# Designing a nanobody against a BolA family regulator

The target is a BolA family transcriptional regulator from Gammaproteobacteria.

Target sequence: MLSETVKRRIQEALPDAAITIKGEGCSLEALVISEAFAGKSRIQQHRMVMERVKDLIASGELHALSVTTYTPEDWAGRGRE

Starting nanobody, numbered sequentially along its chain: EVQLVESGGGVVQPGGSLRLSCAASGFTISDYLMSWVRQAPGKGPEWVSSIASDNGVTLYADSVKGRFTISRDNSKNTLYLQMNSLRPEDTALYYCARDDFSGFFSTEDYSSQGTLVTVSS

Folding the sequences together gives this model.
């Protein structure tokens, strides 16, 4: 399964990450929550995830991956508005 | 139709334990990031815990780390929150939610009514 491959690639690079993948076929959406994102810009965080699957995109196996990133601290603060 | 039904709340003394259940229907809980949220009287909603769909990694608010445990039983399509070493500040209406990717949290997202936990001496 492509989603399992994407999850495994992300988890190998970010072993602490909470990972949720949605979508079917070759167009997927990933939510990734990891302390490794602390201190990094949104672009850097996105790149950290996309680097894990760039060969799948280049080969055409993965058509699109939309990425949403959080640190655990940012995730915890969502409900405090 | 998506429904979430919470149960297991009650009145306990400080230091006590409760296990909350959240029975889901209309979707498979293992396909989604699932969360527990609580709302104390006169306060806004507070995120408590989440469990990731794809790798099962759990996350906890600092206020509950080491005391609460989120889990799920996919065969029963049910989410759990084991609450130990309860404190009066844990008194709240607890509900489960199917979290979305937006970064906003609403108590109306697929939560029906919640289950009340009162920690009182």
């Amino acid at each position: 399964m492509l989603s399992e491959t994407v999850k495994r690639r992300i988890q190998e690079a970010l072993p602490d990450a909470a990972i949720t993948i949605k979508g079917e076929g070759c167009s997927l959406e990933a939510l990734v929550i990891s302390e490794a994102f602390a201190g990094k810009s949104r672009i850097q965080q996105h790149r950290m995830v996309m680097e894990r699957v760039k060969d799948l995109i280049a080969s055409g196996e993965l058509h699109a991956l939309s990425v949403t990133t959080y640190t655990p601290e940012d995730w915890a603060g969502r409900g405090r508005e | 139709e998506v429904q979430l039904v919470e149960s297991g709340g009650g009145v306990v003394q400080p230091g006590g334990s409760l296990r909350l259940s959240c029975a889901a229907s209309g979707f498979t809980i293992s396909d989604y990031l699932m969360s527990w949220v609580r709302q104390a009287p006169g306060k806004g909603p507070e995120w408590v815990s989440s469990i990731a769909s794809d790798n099962g990694v759990t996350l906890y608010a600092d206020s509950v780390k080491g005391r609460f445990t989120i889990s799920r039983d996919n065969s029963k399509n049910t989410l759990y929150l084991q609450m130990n070493s309860l404190r009066p500040e844990d008194t709240a209406l607890y509900y489960c939610a199917r979290d979305d990717f937006s970064g906003f949290f609403s108590t109306e997202d697929y939560s029906s009514q919640g289950t009340l936990v009162t920690v009182s001496s």

All structures and binding outcomes described here are computed predictions, not measurements.

## Trial 1. Positions 32, 54 and 102

The starting nanobody receives three replacements, one in each binding loop: tyrosine 32 to glutamate in CDR1, aspartate 54 to serine in CDR2 and serine 102 to arginine in CDR3. Together they are predicted to improve binding, and the variant becomes the template, the design on which further replacements are made.

Tyr32 has no steady partner, whereas Glu32 forms a salt bridge with target Lys22. Ser54 keeps the aspartate's hydrogen bonds to the target backbone at Ile19 and Ile21, and neighbouring binder Asn55 gains one to target Gln11. Arg102 only grazes the target. The new charge pair is a plausible cause, but the replacements are not tested separately.

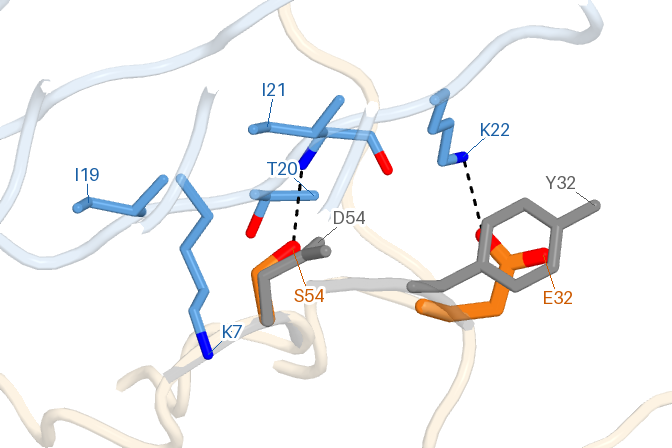
Aspartate 54 to serine and tyrosine 32 to glutamate, with old side chains gray, new ones orange and target Lys7 and Ile19 through Lys22 blue. Each close-up shows one of several predicted models, with close polar atoms joined by dashes; the text goes by what most predictions agree on, which may be fewer bonds.

## Trial 2. Position 32

Changing glutamate 32 to aspartate leaves predicted binding about the same, so the template stays. The shorter side chain still forms the salt bridge with target Lys22, perhaps because the flexible lysine can meet a carboxylate at either distance.

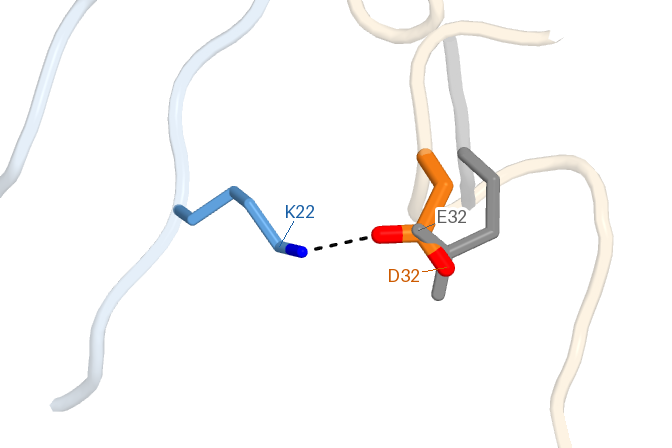
Glutamate 32 to aspartate, beside target Lys22.

## Trial 3. Positions 32, 54 and 101

This trial combines glutamate 32 to valine, serine 54 to glycine and phenylalanine 101 to serine. The modelled interface deteriorates sharply, and the template is kept.

The variant cannot be placed reliably, so any explanation rests on the template's contacts. There, Phe101 in CDR3 lies against the target's strands at Thr20, Lys22, Glu29, Ala30 and Leu31. Serine is probably too small and polar to cover this patch, and valine cannot form the salt bridge. Any of the replacements could contribute.

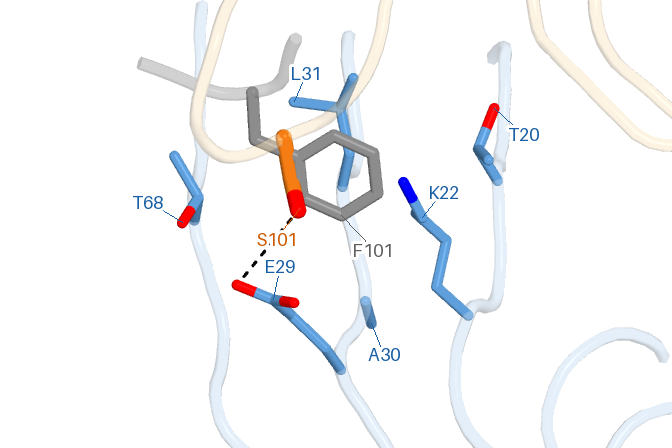
Phenylalanine 101 to serine, with target Thr20, Lys22, Glu29, Ala30, Leu31 and Thr68.

## Trial 4. Positions 32 and 54

With glutamate 32 to tyrosine and serine 54 to glycine, the modelled interaction gets weaker. Neither is retained.

The variant's placement is uncertain. Restoring tyrosine removes the charge facing target Lys22, while glycine removes a side chain resting against target Lys7, Ile19 and Thr20. Glycine may also loosen a backbone segment that hydrogen-bonds to the target strand.

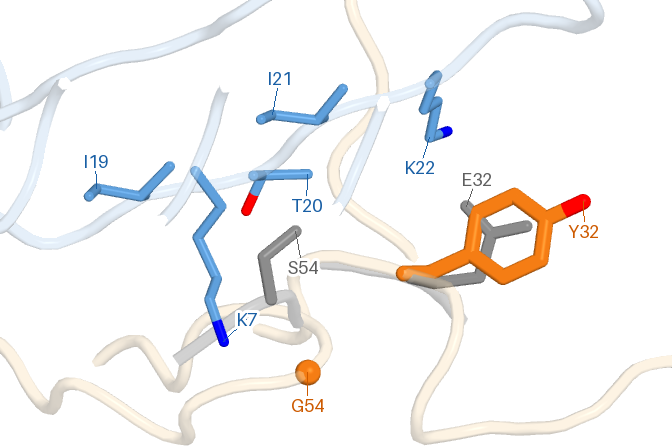
Serine 54 to glycine and glutamate 32 to tyrosine, laid onto the template's pose near target Lys7 and Ile19 through Lys22.

## Trial 5. Position 99

At the start of CDR3, aspartate 99 to glutamine makes little difference to the modelled interface, and the template keeps aspartate. Glutamine still leans on target Trp75 but gives up the salt bridge with target Arg78. Binder Arg102 gains a backbone hydrogen bond to that arginine, which may offset the loss.

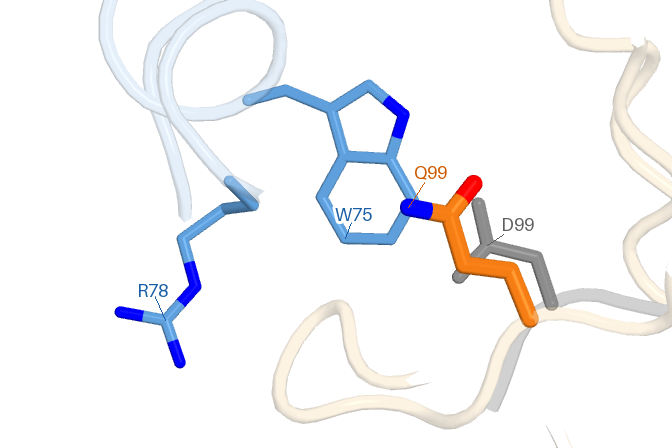
Aspartate 99 to glutamine, with target Trp75 and Arg78.

## Trial 6. Position 50

Serine 50 to alanine, at the base of CDR2, is predicted to destabilize the complex severely and is not kept.

In the template, Ser50 hydrogen-bonds to Trp75 on a target helix. Alanine differs only in lacking the hydroxyl, yet the variant has no dependable bound position. Because the replacement is made alone, it strongly suggests that this small polar contact helps seat the tryptophan against the nanobody.

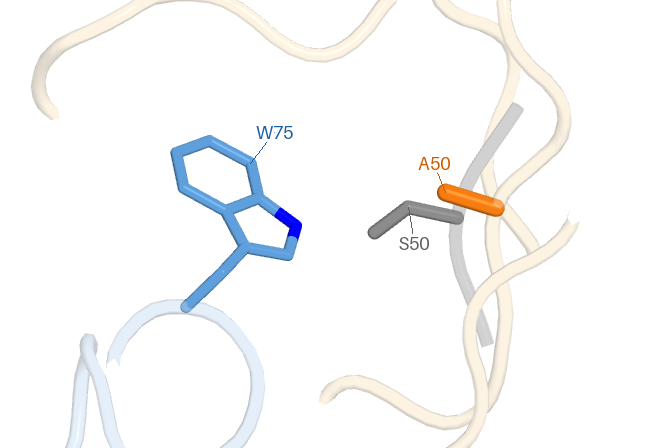
Serine 50 to alanine, beside target Trp75.

## Trial 7. Position 100

Replacing aspartate 100 with asparagine in CDR3 has no appreciable effect on predicted binding, and the template stands. Aspartate only brushes target Trp75, and asparagine makes no lasting contact. The negative charge here appears to matter little.

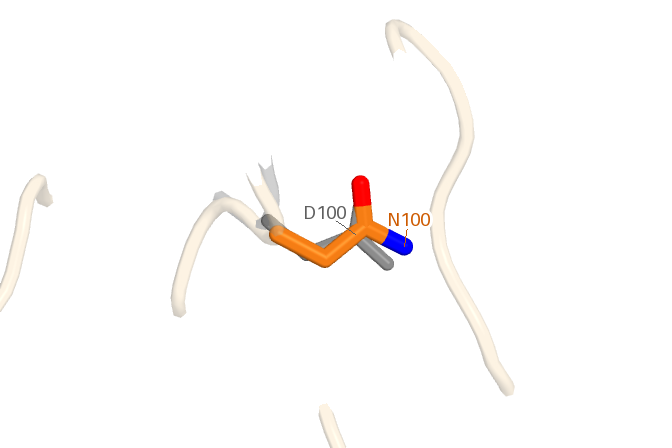
Aspartate 100 to asparagine, with no target residue near enough to draw.

## Trial 8. Positions 32 and 54

Glutamate 32 to tyrosine is now paired with serine 54 to isoleucine. The pair is predicted to impair binding and is set aside.

No trustworthy arrangement of the complex emerges. Tyrosine cannot supply a countercharge to target Lys22, and branched isoleucine may crowd the close approach to the target backbone. Trial 4 shares both the tyrosine and the outcome, which points toward position 32, although neither trial isolates it.

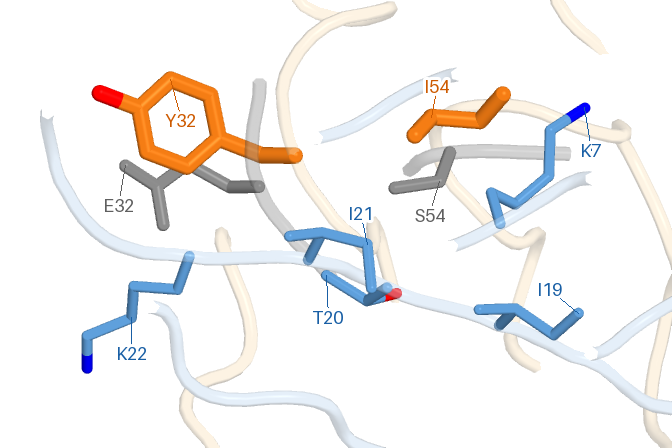
Serine 54 to isoleucine and glutamate 32 to tyrosine, with target Lys7 and Ile19 through Lys22.

## Trial 9. Position 53

In CDR2, serine 53 to glycine is predicted to stabilize the complex, and it enters the template.

The hydrogen bond to target Thr20 uses the binder's backbone, so it survives removal of the side chain. Elsewhere, binder Phe105 comes to rest against target Arg78. Glycine may let the loop settle more comfortably along the target strand, though the local contacts show no change.

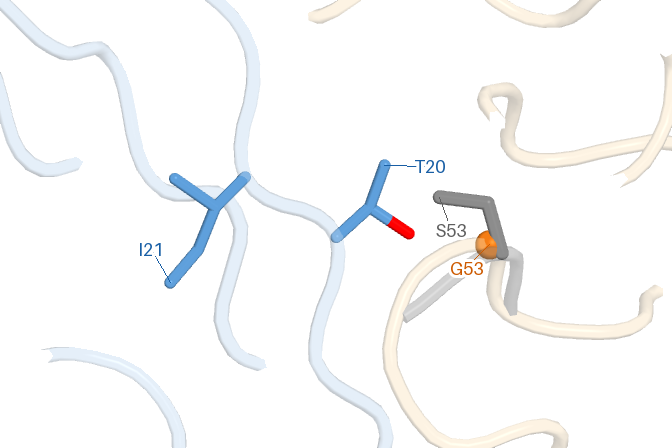
Serine 53 to glycine, with target Thr20 and Ile21.

## Trial 10. Position 100

The replacement here is aspartate 100 to glycine. The modelled interface improves, making this variant the template.

Gly100 has only glancing contact with target Leu31 and Trp75. Further along CDR3, Phe104 gains contact with target Gly79, while Phe105 leaves target Arg78. Since asparagine at this position makes no difference, the benefit probably comes from smaller size or backbone freedom more than from loss of charge.

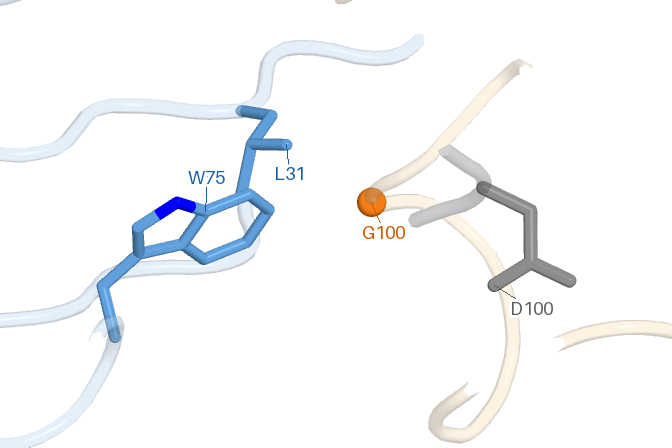
Aspartate 100 to glycine, with target Leu31 and Trp75.

## Trial 11. Positions 29, 57 and 104

Isoleucine 29 to valine, valine 57 to isoleucine and phenylalanine 104 to tyrosine together leave the modelled interaction essentially unchanged. None is carried forward.

Position 29 in CDR1 has no steady target contact with either side chain. In CDR2, Ile57 covers target Ala17 and Ala18 just as valine does. Tyr104 trades the phenylalanine's packing against target Arg78 and Gly79 for faint contacts with target Tyr70, Arg78 and Glu81. These conservative replacements appear tolerated as a group.

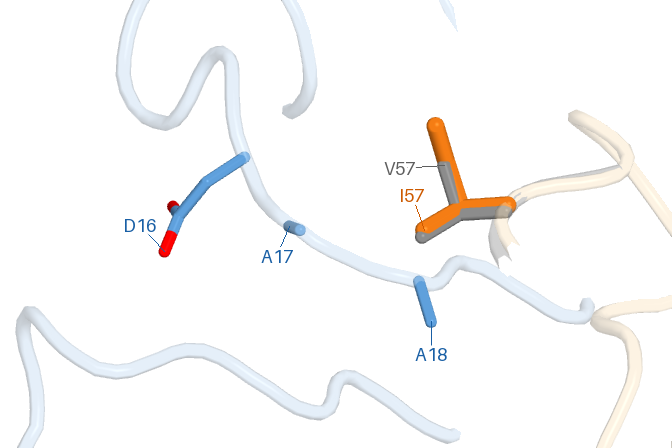
Valine 57 to isoleucine, with target Asp16, Ala17 and Ala18.

## Trial 12. Positions 108 and 109

Near the end of CDR3, glutamate 108 to glycine is combined with aspartate 109 to tyrosine. The modelled interaction gets stronger, and both join the template.

The contacts do not explain this result. Neither position steadily touches the target before or after, and binder Leu33 even loses contact with target Leu31. An indirect effect on loop shape or overall charge is possible.

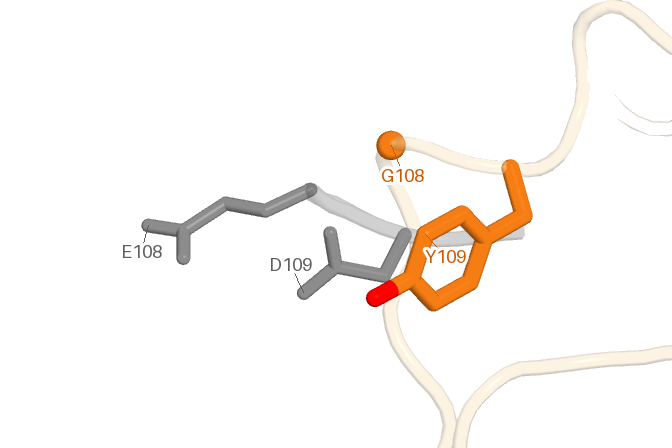
Glutamate 108 to glycine and aspartate 109 to tyrosine, with no target residue near enough to draw.

## Trial 13. Positions 32, 50 and 55

Glutamate 32 to tryptophan, serine 50 to leucine and asparagine 55 to aspartate are predicted to impair binding greatly. The template remains as it is.

The variant finds no convincing position on the target, and each replacement alters a polar contact of the template. Tryptophan lacks the charge that pairs with target Lys22, and leucine lacks the hydroxyl that meets target Trp75. Binder Asn55 hydrogen-bonds to target Gln11 and the backbone of target Ala17 and Ile19. An aspartate side chain cannot donate hydrogen bonds, so it probably suits that site poorly.

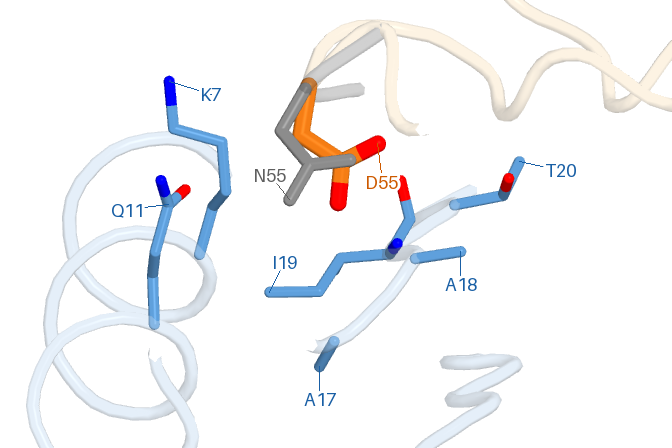
Asparagine 55 to aspartate, laid onto the template's pose near target Lys7, Gln11 and Ala17 through Thr20.

## Trial 14. Positions 32 and 57

When glutamate 32 to aspartate accompanies valine 57 to proline, the modelled interface deteriorates markedly. The variant is dropped, and its contacts cannot be assigned reliably.

Asp32 alone is neutral on an earlier template, so proline is the likelier cause. Val57 rests on target Ala17 and Ala18. Proline restricts the backbone and lacks an amide hydrogen, and it may distort this stretch of CDR2.

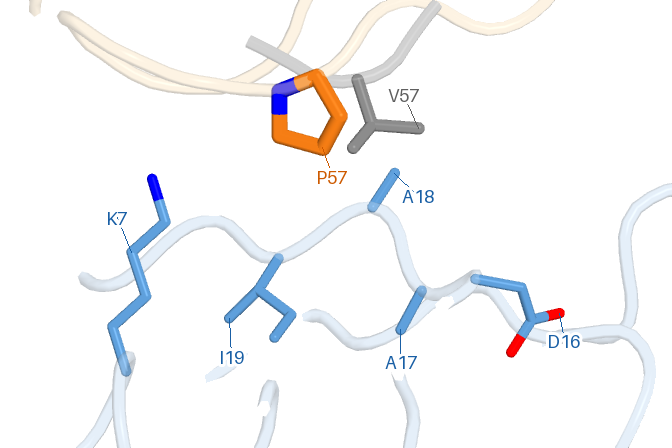
Valine 57 to proline, with target Lys7 and Asp16 through Ile19.

## Trial 15. Positions 32, 53 and 101

The replacements are glutamate 32 to asparagine, glycine 53 to histidine and phenylalanine 101 to histidine. The modelled interaction gets much weaker, and the template is unchanged.

With the bound geometry unresolved, several explanations remain open. Asparagine offers target Lys22 no charge, and His53 may be too bulky where the loop meets target Thr20. His101 keeps a ring, but a smaller, more polar one that may match target Ala30 and Leu31 less well.

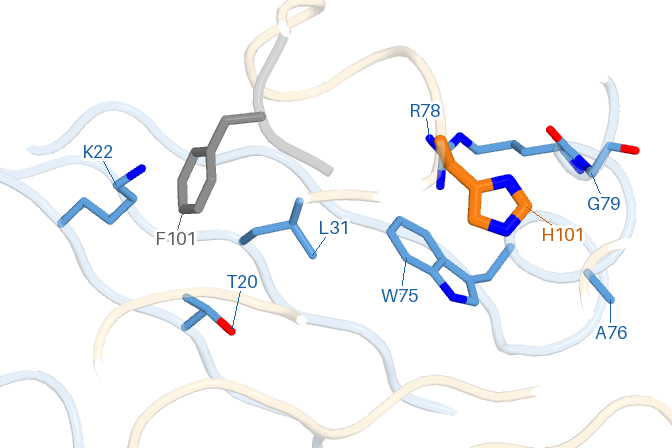
Phenylalanine 101 to histidine, laid onto the template's pose among target residues including Thr20, Lys22, Leu31 and Trp75.

## Trial 16. Positions 59, 99 and 101

Leucine 59 to valine, aspartate 99 to glutamine and phenylalanine 101 to glutamine are predicted to destabilize the complex substantially. None is adopted.

Again the variant has no reliable placement. Leu59, just beyond CDR2, touches target Ile33, which the shorter valine may not reach. Gln99 alone is tolerated on an earlier template, so suspicion falls on Val59 and on the loss of the broad nonpolar ring at position 101.

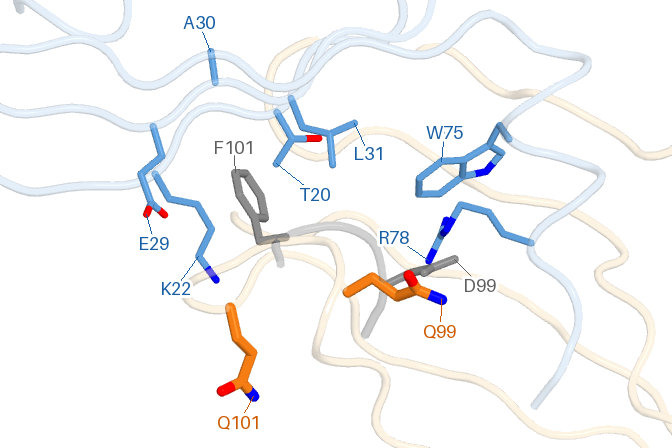
Phenylalanine 101 to glutamine and aspartate 99 to glutamine, laid onto the template's pose near target Thr20, Lys22, Glu29 through Leu31, Trp75 and Arg78.

## The resulting design

The best design is the template from trial 12: EVQLVESGGGVVQPGGSLRLSCAASGFTISDELMSWVRQAPGKGPEWVSSIAGSNGVTLYADSVKGRFTISRDNSKNTLYLQMNSLRPEDTALYYCARDGFRGFFSTGYYSSQGTLVTVSS

It carries Glu32, Gly53, Ser54, Gly100, Arg102, Gly108 and Tyr109. Its predicted binding is far better than that of the starting nanobody, although the interface is modelled with only moderate confidence.

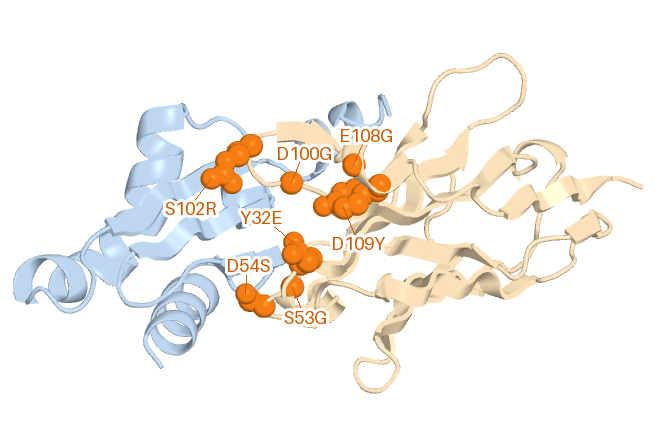
The final complex, with the target pale blue, the nanobody pale orange and side chains that differ from the start as orange spheres.

## What the target asks of a binder

The predictions favor a CDR2 that runs closely along target Ala17 through Ile21, held largely by hydrogen bonds involving the backbone. This goes with glycine at binder position 53, serine at 54, asparagine at 55 and valine or isoleucine at 57.

Around target Trp75, the clearest preference is for the hydroxyl of binder Ser50, with binder Leu33 and Trp47 providing packing and position 99 accepting aspartate or glutamine. On the target's strands, the favored designs pair an acidic residue at binder position 32 with target Lys22, lay Phe101 over the adjacent patch and set Leu59 against target Ile33. In CDR3, they also use Gly100 and the combination of Gly108 and Tyr109, whose benefits appear indirect.

The predictions argue most directly against removing the Ser50 hydroxyl. They also disfavor proline at 57, an uncharged residue at 32 and polar substitutes for Phe101, though these preferences are inferred from trials with several replacements at once.